# Designing a minibinder against an Arcobacteraceae response regulator

Target sequence: MTLLYVEDDDITREELEYFLEKKALKLIVAKNGQEGLELFKKHNPDLVITDIQMPVMDGIQMIKAIKEINPQVQTVIVTTFSDVEYLFEAIKLNISNYLTKPLNLYALNETLFSVSKNIFLEKENKEIFNTLKQYKDVVDERSIVSKDGIITYINEPFEKISGYKKDELLGKSHNIISHPNIDKNIFKDM

Starting binder sequence: SNMKEILSAFVKVMGKSHPDLYELYLEEKDKRSDKEVAEILRRKLHERSPKETFNILKEAVKLL

Modelled complex:
Amino acid sequence: MTLLYVEDDDITREELEYFLEKKALKLIVAKNGQEGLELFKKHNPDLVITDIQMPVMDGIQMIKAIKEINPQVQTVIVTTFSDVEYLFEAIKLNISNYLTKPLNLYALNETLFSVSKNIFLEKENKEIFNTLKQYKDVVDERSIVSKDGIITYINEPFEKISGYKKDELLGKSHNIISHPNIDKNIFKDM
Amino acid sequence: SNMKEILSAFVKVMGKSHPDLYELYLEEKDKRSDKEVAEILRRKLHERSPKETFNILKEAVKLL
């Protein structure tokens, strides 16, 4: 999971950075919304955690721009109790959750866990869908699979798309071609 | 949306599952600004359940 954390207060940012480093594969830190947007474009993070009230570009403005680039990005807002109007605007932008100041590390950890599960499931669903679509496109035209899911026939287009030779596939479960790197990559996507 | 509409939508959704907080709304609505009342109610709801608070706010947004 690649995480972008945006916080303008130096003390808060440094303190929370140490906690967040343990939760993300890659942590990117920004000091304001403009820097946050620039780093978002460069790194395409899976999750953005941002304060609302920041100099240069506030958190609402930054989220609007980020959602125009990637509407599916998970976003978490940090707010004070006086910001109900900002919360409504953020919810209209389809944020994932919010946290209140002063930050509670227990609540942050629960939010990170919940959002991480959604990110993992979304990525897994996309991979499964693309794999099933590839099977459908090739099986319906170019290969024959038994009722038990065993490959009984393939042709040259299927070999090219799958990256396997027919000798490697015949008599095997069609699962062999689902996700060549699935075991390596599953834990990285969390 | 103006704050009166926001508070009305919030209280409409919240009051279904938290009638005691609806009563607090009735007590406070004539004593404080709509913004102050909304923040008091959100804070008390959040203390009970942050997850339910977010879900109630999401439902309230749909009414606007």

The target is a response regulator from Arcobacteraceae, possibly a single domain of it. The site comprises a helical face (V84, E85, L87, F88, I91, K92), loop residues (F81, S82, I95, S96) and strand residues (N97, Y98, T100). The binder meets it mainly through helices 1, 3 and 4. It has 64 residues, so every higher residue number belongs to the target.

Nothing here was measured: all structures and all effects on binding are predictions from a model. Each variant is made from, and compared with, the best design so far, called the parent.

## Variant 1: P50R

P50R is predicted to leave binding about unchanged. The binder's P50, in helix 4, has no consistent contact with the target. Arginine reaches across to lie against Y98, hydrogen-bond to its backbone and to N97 and T111, and form a salt bridge with E110. These additions bring no net gain, perhaps because immobilizing and desolvating a long charged side chain costs as much as they return. The starting design remains the parent.

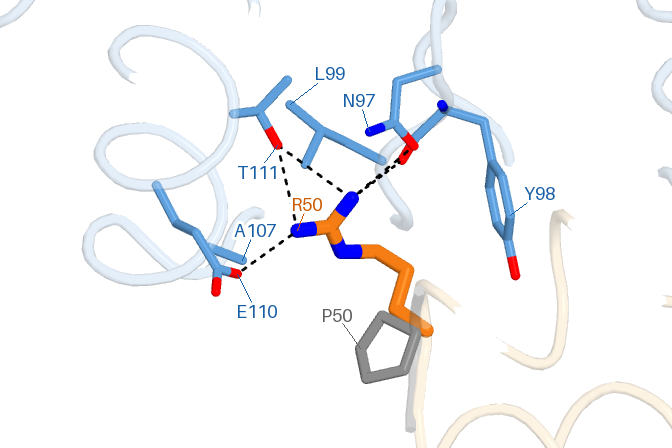
P50R near target N97, Y98, E110 and T111, with the old side chain in gray, the new one in orange and target residues in blue. Dashes in these pictures mark polar contacts in a single prediction; the text goes by what most predictions agree on, which may be fewer bonds.

## Variant 2: E39V + V61P

With E39V + V61P, the design is predicted to bind far more weakly. In the parent, E39 of helix 3 touches target S82 and V84 and hydrogen-bonds to the backbone of D83 and V84, while V61 of helix 4 rests against F88, I91 and K92. The variant cannot be placed reliably on the target. Valine lacks a hydrogen-bonding side chain and proline disrupts helices, so either could be responsible. Neither is kept.

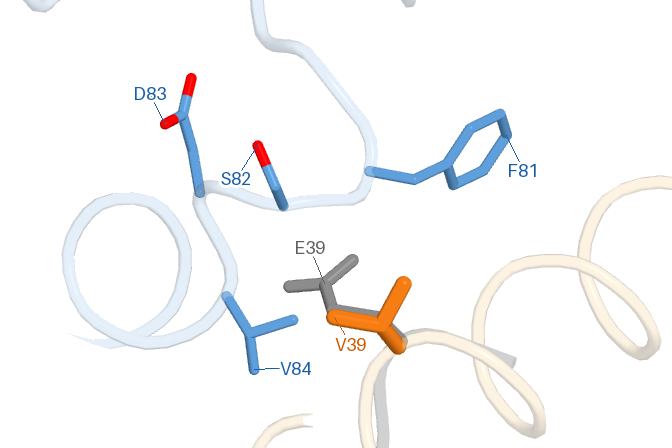
E39V beside target S82, D83 and V84.

## Variant 3: K58Y

K58Y alone is predicted to weaken binding sharply. The binder's K58, in helix 4, lies against target I91, but with tyrosine there the model finds no convincing complex. A rigid ring may fit poorly where a flexible chain could bend away, although no contacts are available to confirm this. Lysine stays.

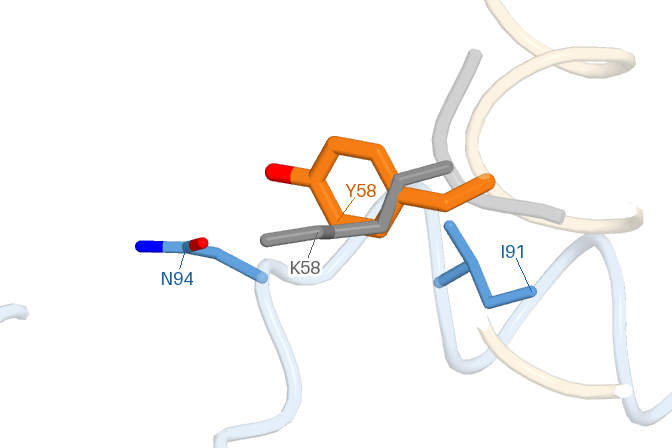
K58Y near target I91 and N94.

## Variant 4: A38F

The A38F variant is predicted to bind more tightly. Alanine at this helix 3 position touches only target V84, whereas phenylalanine also reaches F88. The larger side chain probably covers more of this hydrophobic surface.

Other contacts shift too. The binder's M3 moves from E85 to V84, and K35 gains a hydrogen bond to the S82 backbone. R42 leaves V84 and replaces H46 as the hydrogen-bond partner of Y98. This variant becomes the parent.

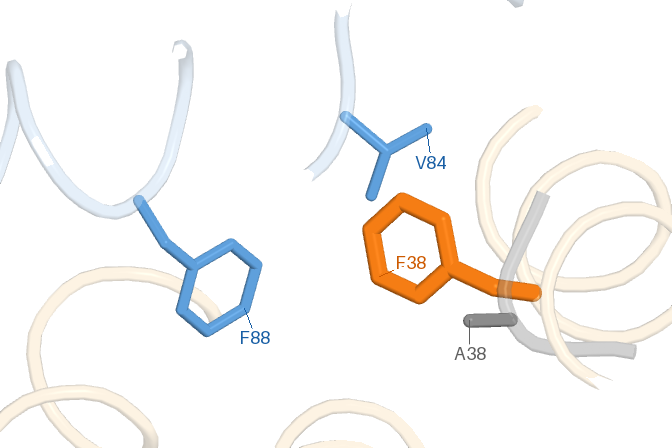
A38F beside target V84 and F88.

## Variant 5: F54I

F54I is predicted to bind much more weakly than its parent. From helix 4, the binder's F54 spans target I91, I95, S96, N97 and Y98, and with isoleucine no dependable binding arrangement emerges. Hydrophobicity alone seems insufficient: a shorter, branched side chain probably cannot cover the same surface as a broad ring. F54 is retained.

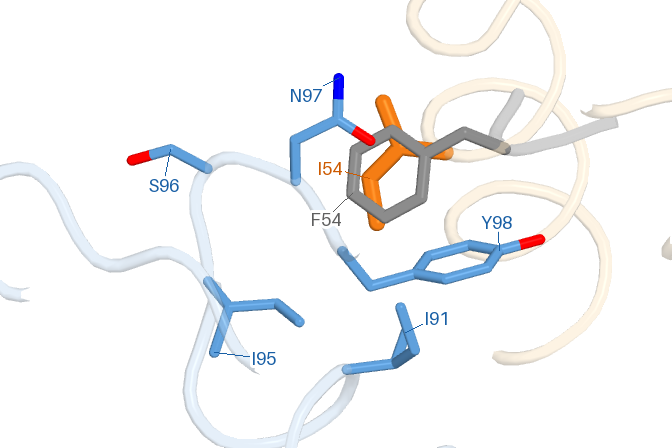
F54I among target I91, I95, S96, N97 and Y98.

## Variant 6: R42H

After R42H, the design is predicted to bind far more tightly. Arginine at this helix 3 position hydrogen-bonds to target Y98. Histidine keeps such a bond while also nestling against the aromatic residues F81 and Y98. The binder's R43 and H46 now meet F81 as well, and E39 gains contact with S82. A compact polar ring probably lets the whole helix settle against the loop. R42H is carried forward alongside F38.

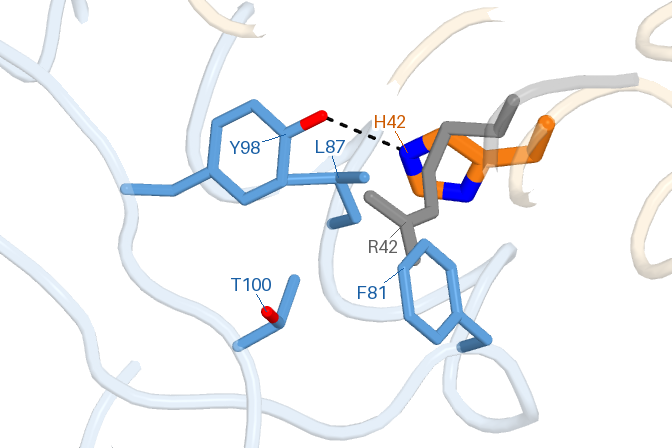
R42H with target F81, L87, Y98 and T100.

## Variant 7: E39Q + L57P

A large loss of affinity is predicted for E39Q + L57P. In the parent, E39 touches target F81 and S82, and L57 of helix 4 sits against F88, I91 and Y98. The variant yields no trustworthy complex. Glutamine resembles glutamate in shape, whereas proline removes both leucine's reach and a backbone hydrogen-bond donor within the helix. Proline is therefore the likelier cause, though it is not tested alone. The parent stands.

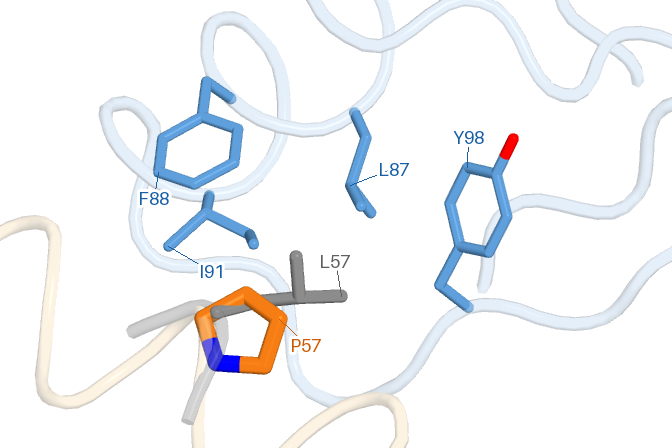
L57P facing target L87, F88, I91 and Y98.

## Variant 8: H42Y + R43K

H42Y + R43K is predicted to bind more weakly. Tyrosine at binder position 42 still meets target F81 and Y98 and adds L87, but it loses histidine's hydrogen bond to Y98, which H46 now supplies. Next door, lysine touches F81 as arginine did. The larger ring may suit this space less well, but the two effects cannot be separated. H42 and R43 remain.

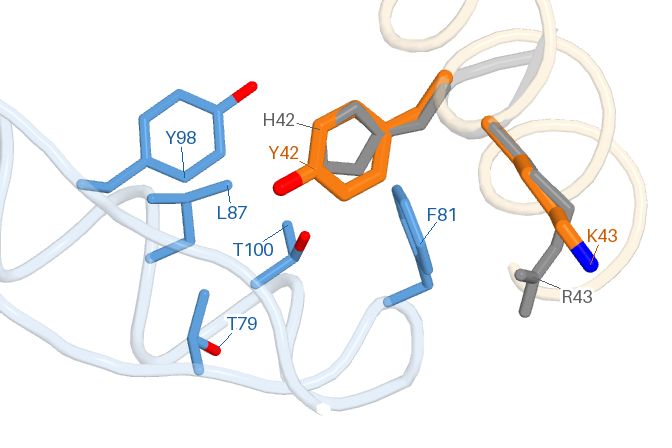
H42Y + R43K near target F81, L87 and Y98.

## Variant 9: F38V

F38V is predicted to bind about as tightly as the parent. Valine keeps the contact with target V84 but gives up F88, and the binder's M3 picks up E85. This refines the reading of A38F: reaching F88 appears dispensable, and covering V84 with something larger than alanine may be enough. With no gain, F38 stays.

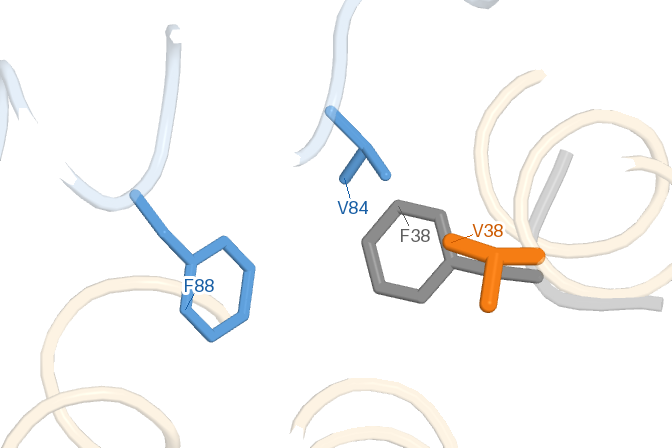
F38V beside target V84 and F88.

## Variant 10: K35E + K58A

Together, K35E + K58A are predicted to weaken binding. The binder's K35, in helix 3, touches target S82 and hydrogen-bonds to its backbone, while glutamate makes no lasting contact. A carboxylate cannot donate a hydrogen bond as lysine does, and the nearby target D83 and E85 may repel it. At position 58, alanine only grazes I91. Either loss could contribute, and both lysines are retained.

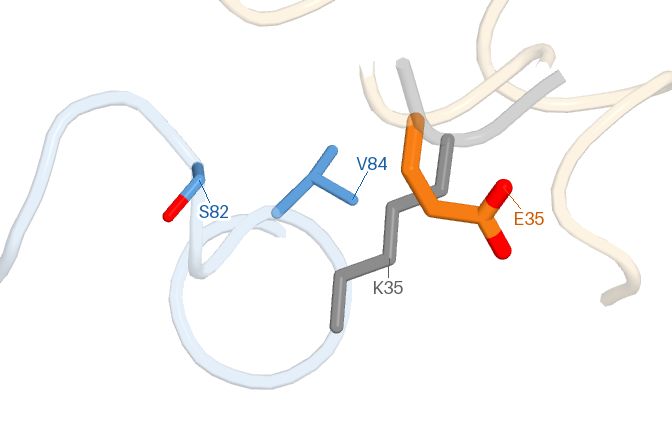
K35E near target S82 and V84.

## Variant 11: I6K + F38Y

The design carrying I6K + F38Y is predicted to bind more tightly. In helix 1, lysine preserves isoleucine's contacts with target E85 and F88 and adds a salt bridge to E85. Its hydrocarbon stem and charged tip suit a spot where an aromatic residue adjoins an acid. Tyrosine at 38 meets V84 and F88 just as phenylalanine did, while the binder's A60 loses touch with F88. The salt bridge is a plausible source of the gain, but neither substitution is isolated. Both pass into the new parent.

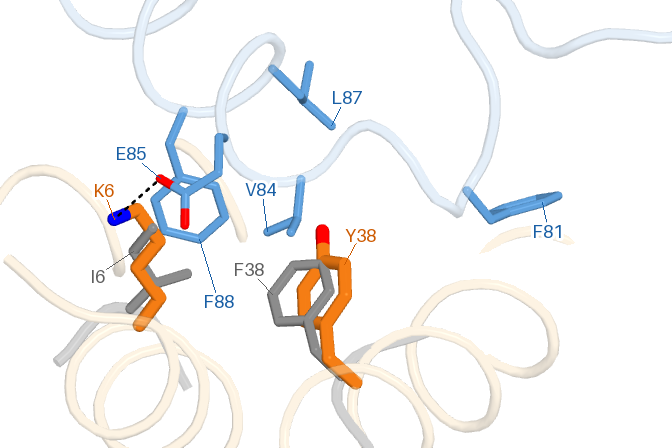
I6K + F38Y with target V84, E85 and F88.

## Variant 12: E39A + V61A

Weaker binding is predicted for E39A + V61A. Where E39 lay against target F81 and S82, alanine only brushes F81 and V84. At 61, alanine keeps I91 but loses F88 and K92. Helix 1 also rearranges: K6 trades its salt bridge with E85 for one with E89, and M3 moves from V84 to E85, which K35 now touches too. Shortening both side chains probably leaves the interface underfilled, and the variant is set aside.

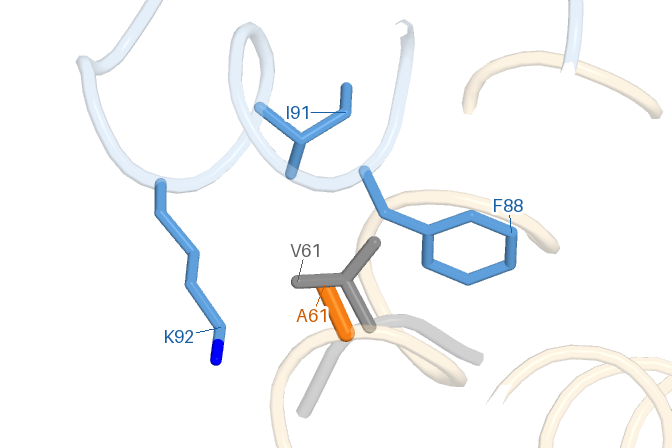
V61A opposite target F88, I91 and K92.

## Variant 13: R43E + F54M

R43E + F54M is predicted to bind more weakly than the parent. Glutamate at 43 still touches target F81, despite the reversed charge. Methionine at 54 retains I95, N97 and Y98 but loses I91 and S96, and the binder's H46 parts from T100. The thinner coverage agrees with F54I in suggesting that the ring matters, though R43E may share the cost. Neither is adopted.

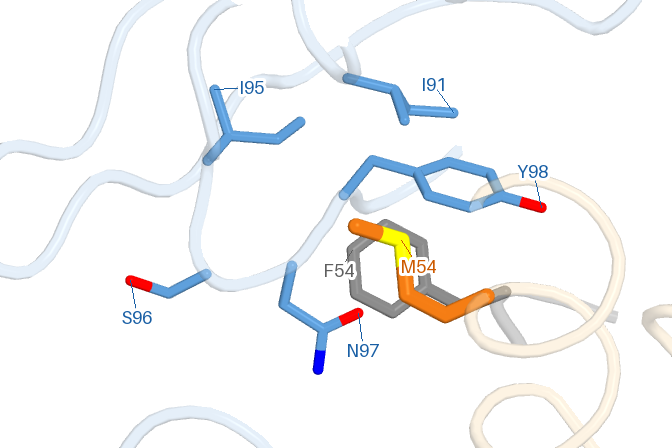
F54M among target I91, I95, S96, N97 and Y98.

## Variant 14: K58E

For K58E, predicted affinity is essentially the same. In this parent, K58 only skims target I91, and glutamate rests against it more fully. Elsewhere, the binder gains contacts from K6 to V84 and Y38 to S82, plus a hydrogen bond from H42 to the F81 backbone. It loses the K35 hydrogen bond to S82 and the contacts of Y38 with F88 and H46 with T100. These shifts may cancel out, and position 58 does not seem to need a positive charge. The parent is unchanged.

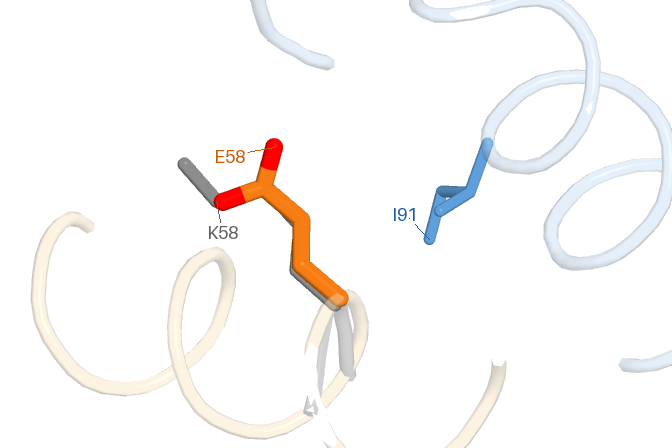
K58E next to target I91.

## Variant 15: R43T + V61L

The R43T + V61L variant is predicted to bind far more weakly. Threonine still touches target F81, and leucine meets F88, I91 and K92 as valine did. However, the binder's L57 shifts from I91 to L87, Y38 leaves F88, and K35 loses its hydrogen bond to S82. Leucine's extra bulk may displace its neighbors, and threonine is less favorable in a helix than arginine, but the contacts do not explain so large a drop. Both are discarded.

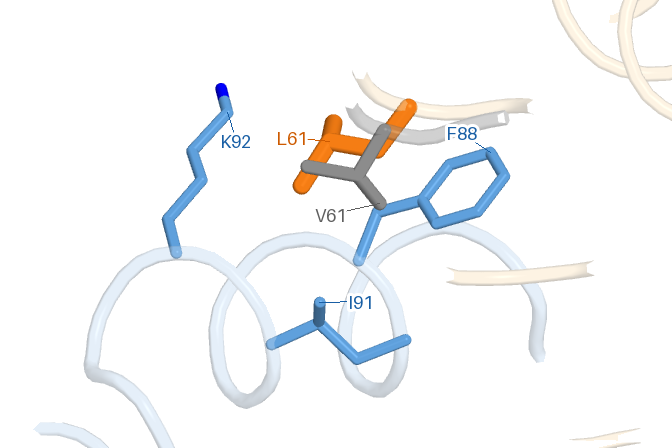
V61L against target F88, I91 and K92.

## Variant 16: K58N + V61L

K58N + V61L is predicted to bind more weakly. Asparagine, like lysine, makes only glancing contact with target I91, and leucine again keeps valine's partners. The binder's K6 gains V84, and H42 hydrogen-bonds to the F81 backbone. Once more Y38 loses F88 and K35 loses its bond to S82, but K58E does the same without penalty, so those losses are not a sufficient explanation. Leucine is suspect because both variants containing it fare worse, although it is never tested alone. The parent is kept.

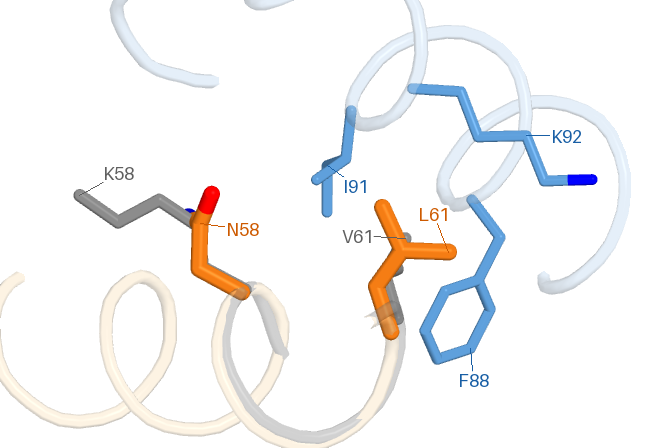
K58N + V61L near target F88, I91 and K92.

## The resulting design

The best design is variant 11, which differs from the start by I6K + A38Y + R42H. It is predicted to bind far more tightly than the starting binder, and its interface is modelled with confidence.

Final binder sequence: SNMKEKLSAFVKVMGKSHPDLYELYLEEKDKRSDKEVYEILHRKLHERSPKETFNILKEAVKLL

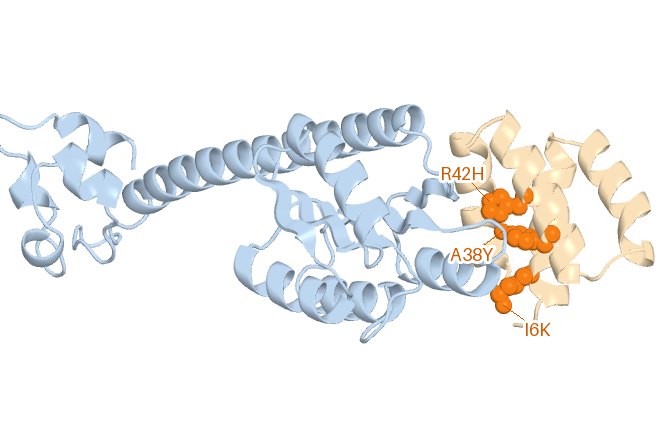
The whole final complex, with the target in pale blue, the binder in pale orange and side chains that differ from the start as orange spheres.

## What this target wants from a binder

The predictions favor hydrophobic coverage from helix 4: a phenylalanine at binder position 54 spanning target I91 and I95 through Y98, with L57 and V61 against F88 and I91. On helix 3, they favor histidine at 42, a small ring that meets F81 and hydrogen-bonds to Y98, supported by E39, R43 and H46 around F81. Position 38 appears to need more bulk than alanine over V84, and valine, phenylalanine and tyrosine all serve. At the edges, the favored design has K6 pairing with E85 and K35 hydrogen-bonding to the S82 backbone, though neither contribution is isolated.

The predictions argue against isoleucine at 54 and tyrosine at 58, where flexible lysine or glutamate is tolerated. Paired substitutions also caution against proline within helix 4, methionine at 54, tyrosine at 42, and making V61 smaller or larger. Additional polar contacts from position 50 bring no predicted benefit, so the fit of a side chain appears to matter more than the number of partners it reaches.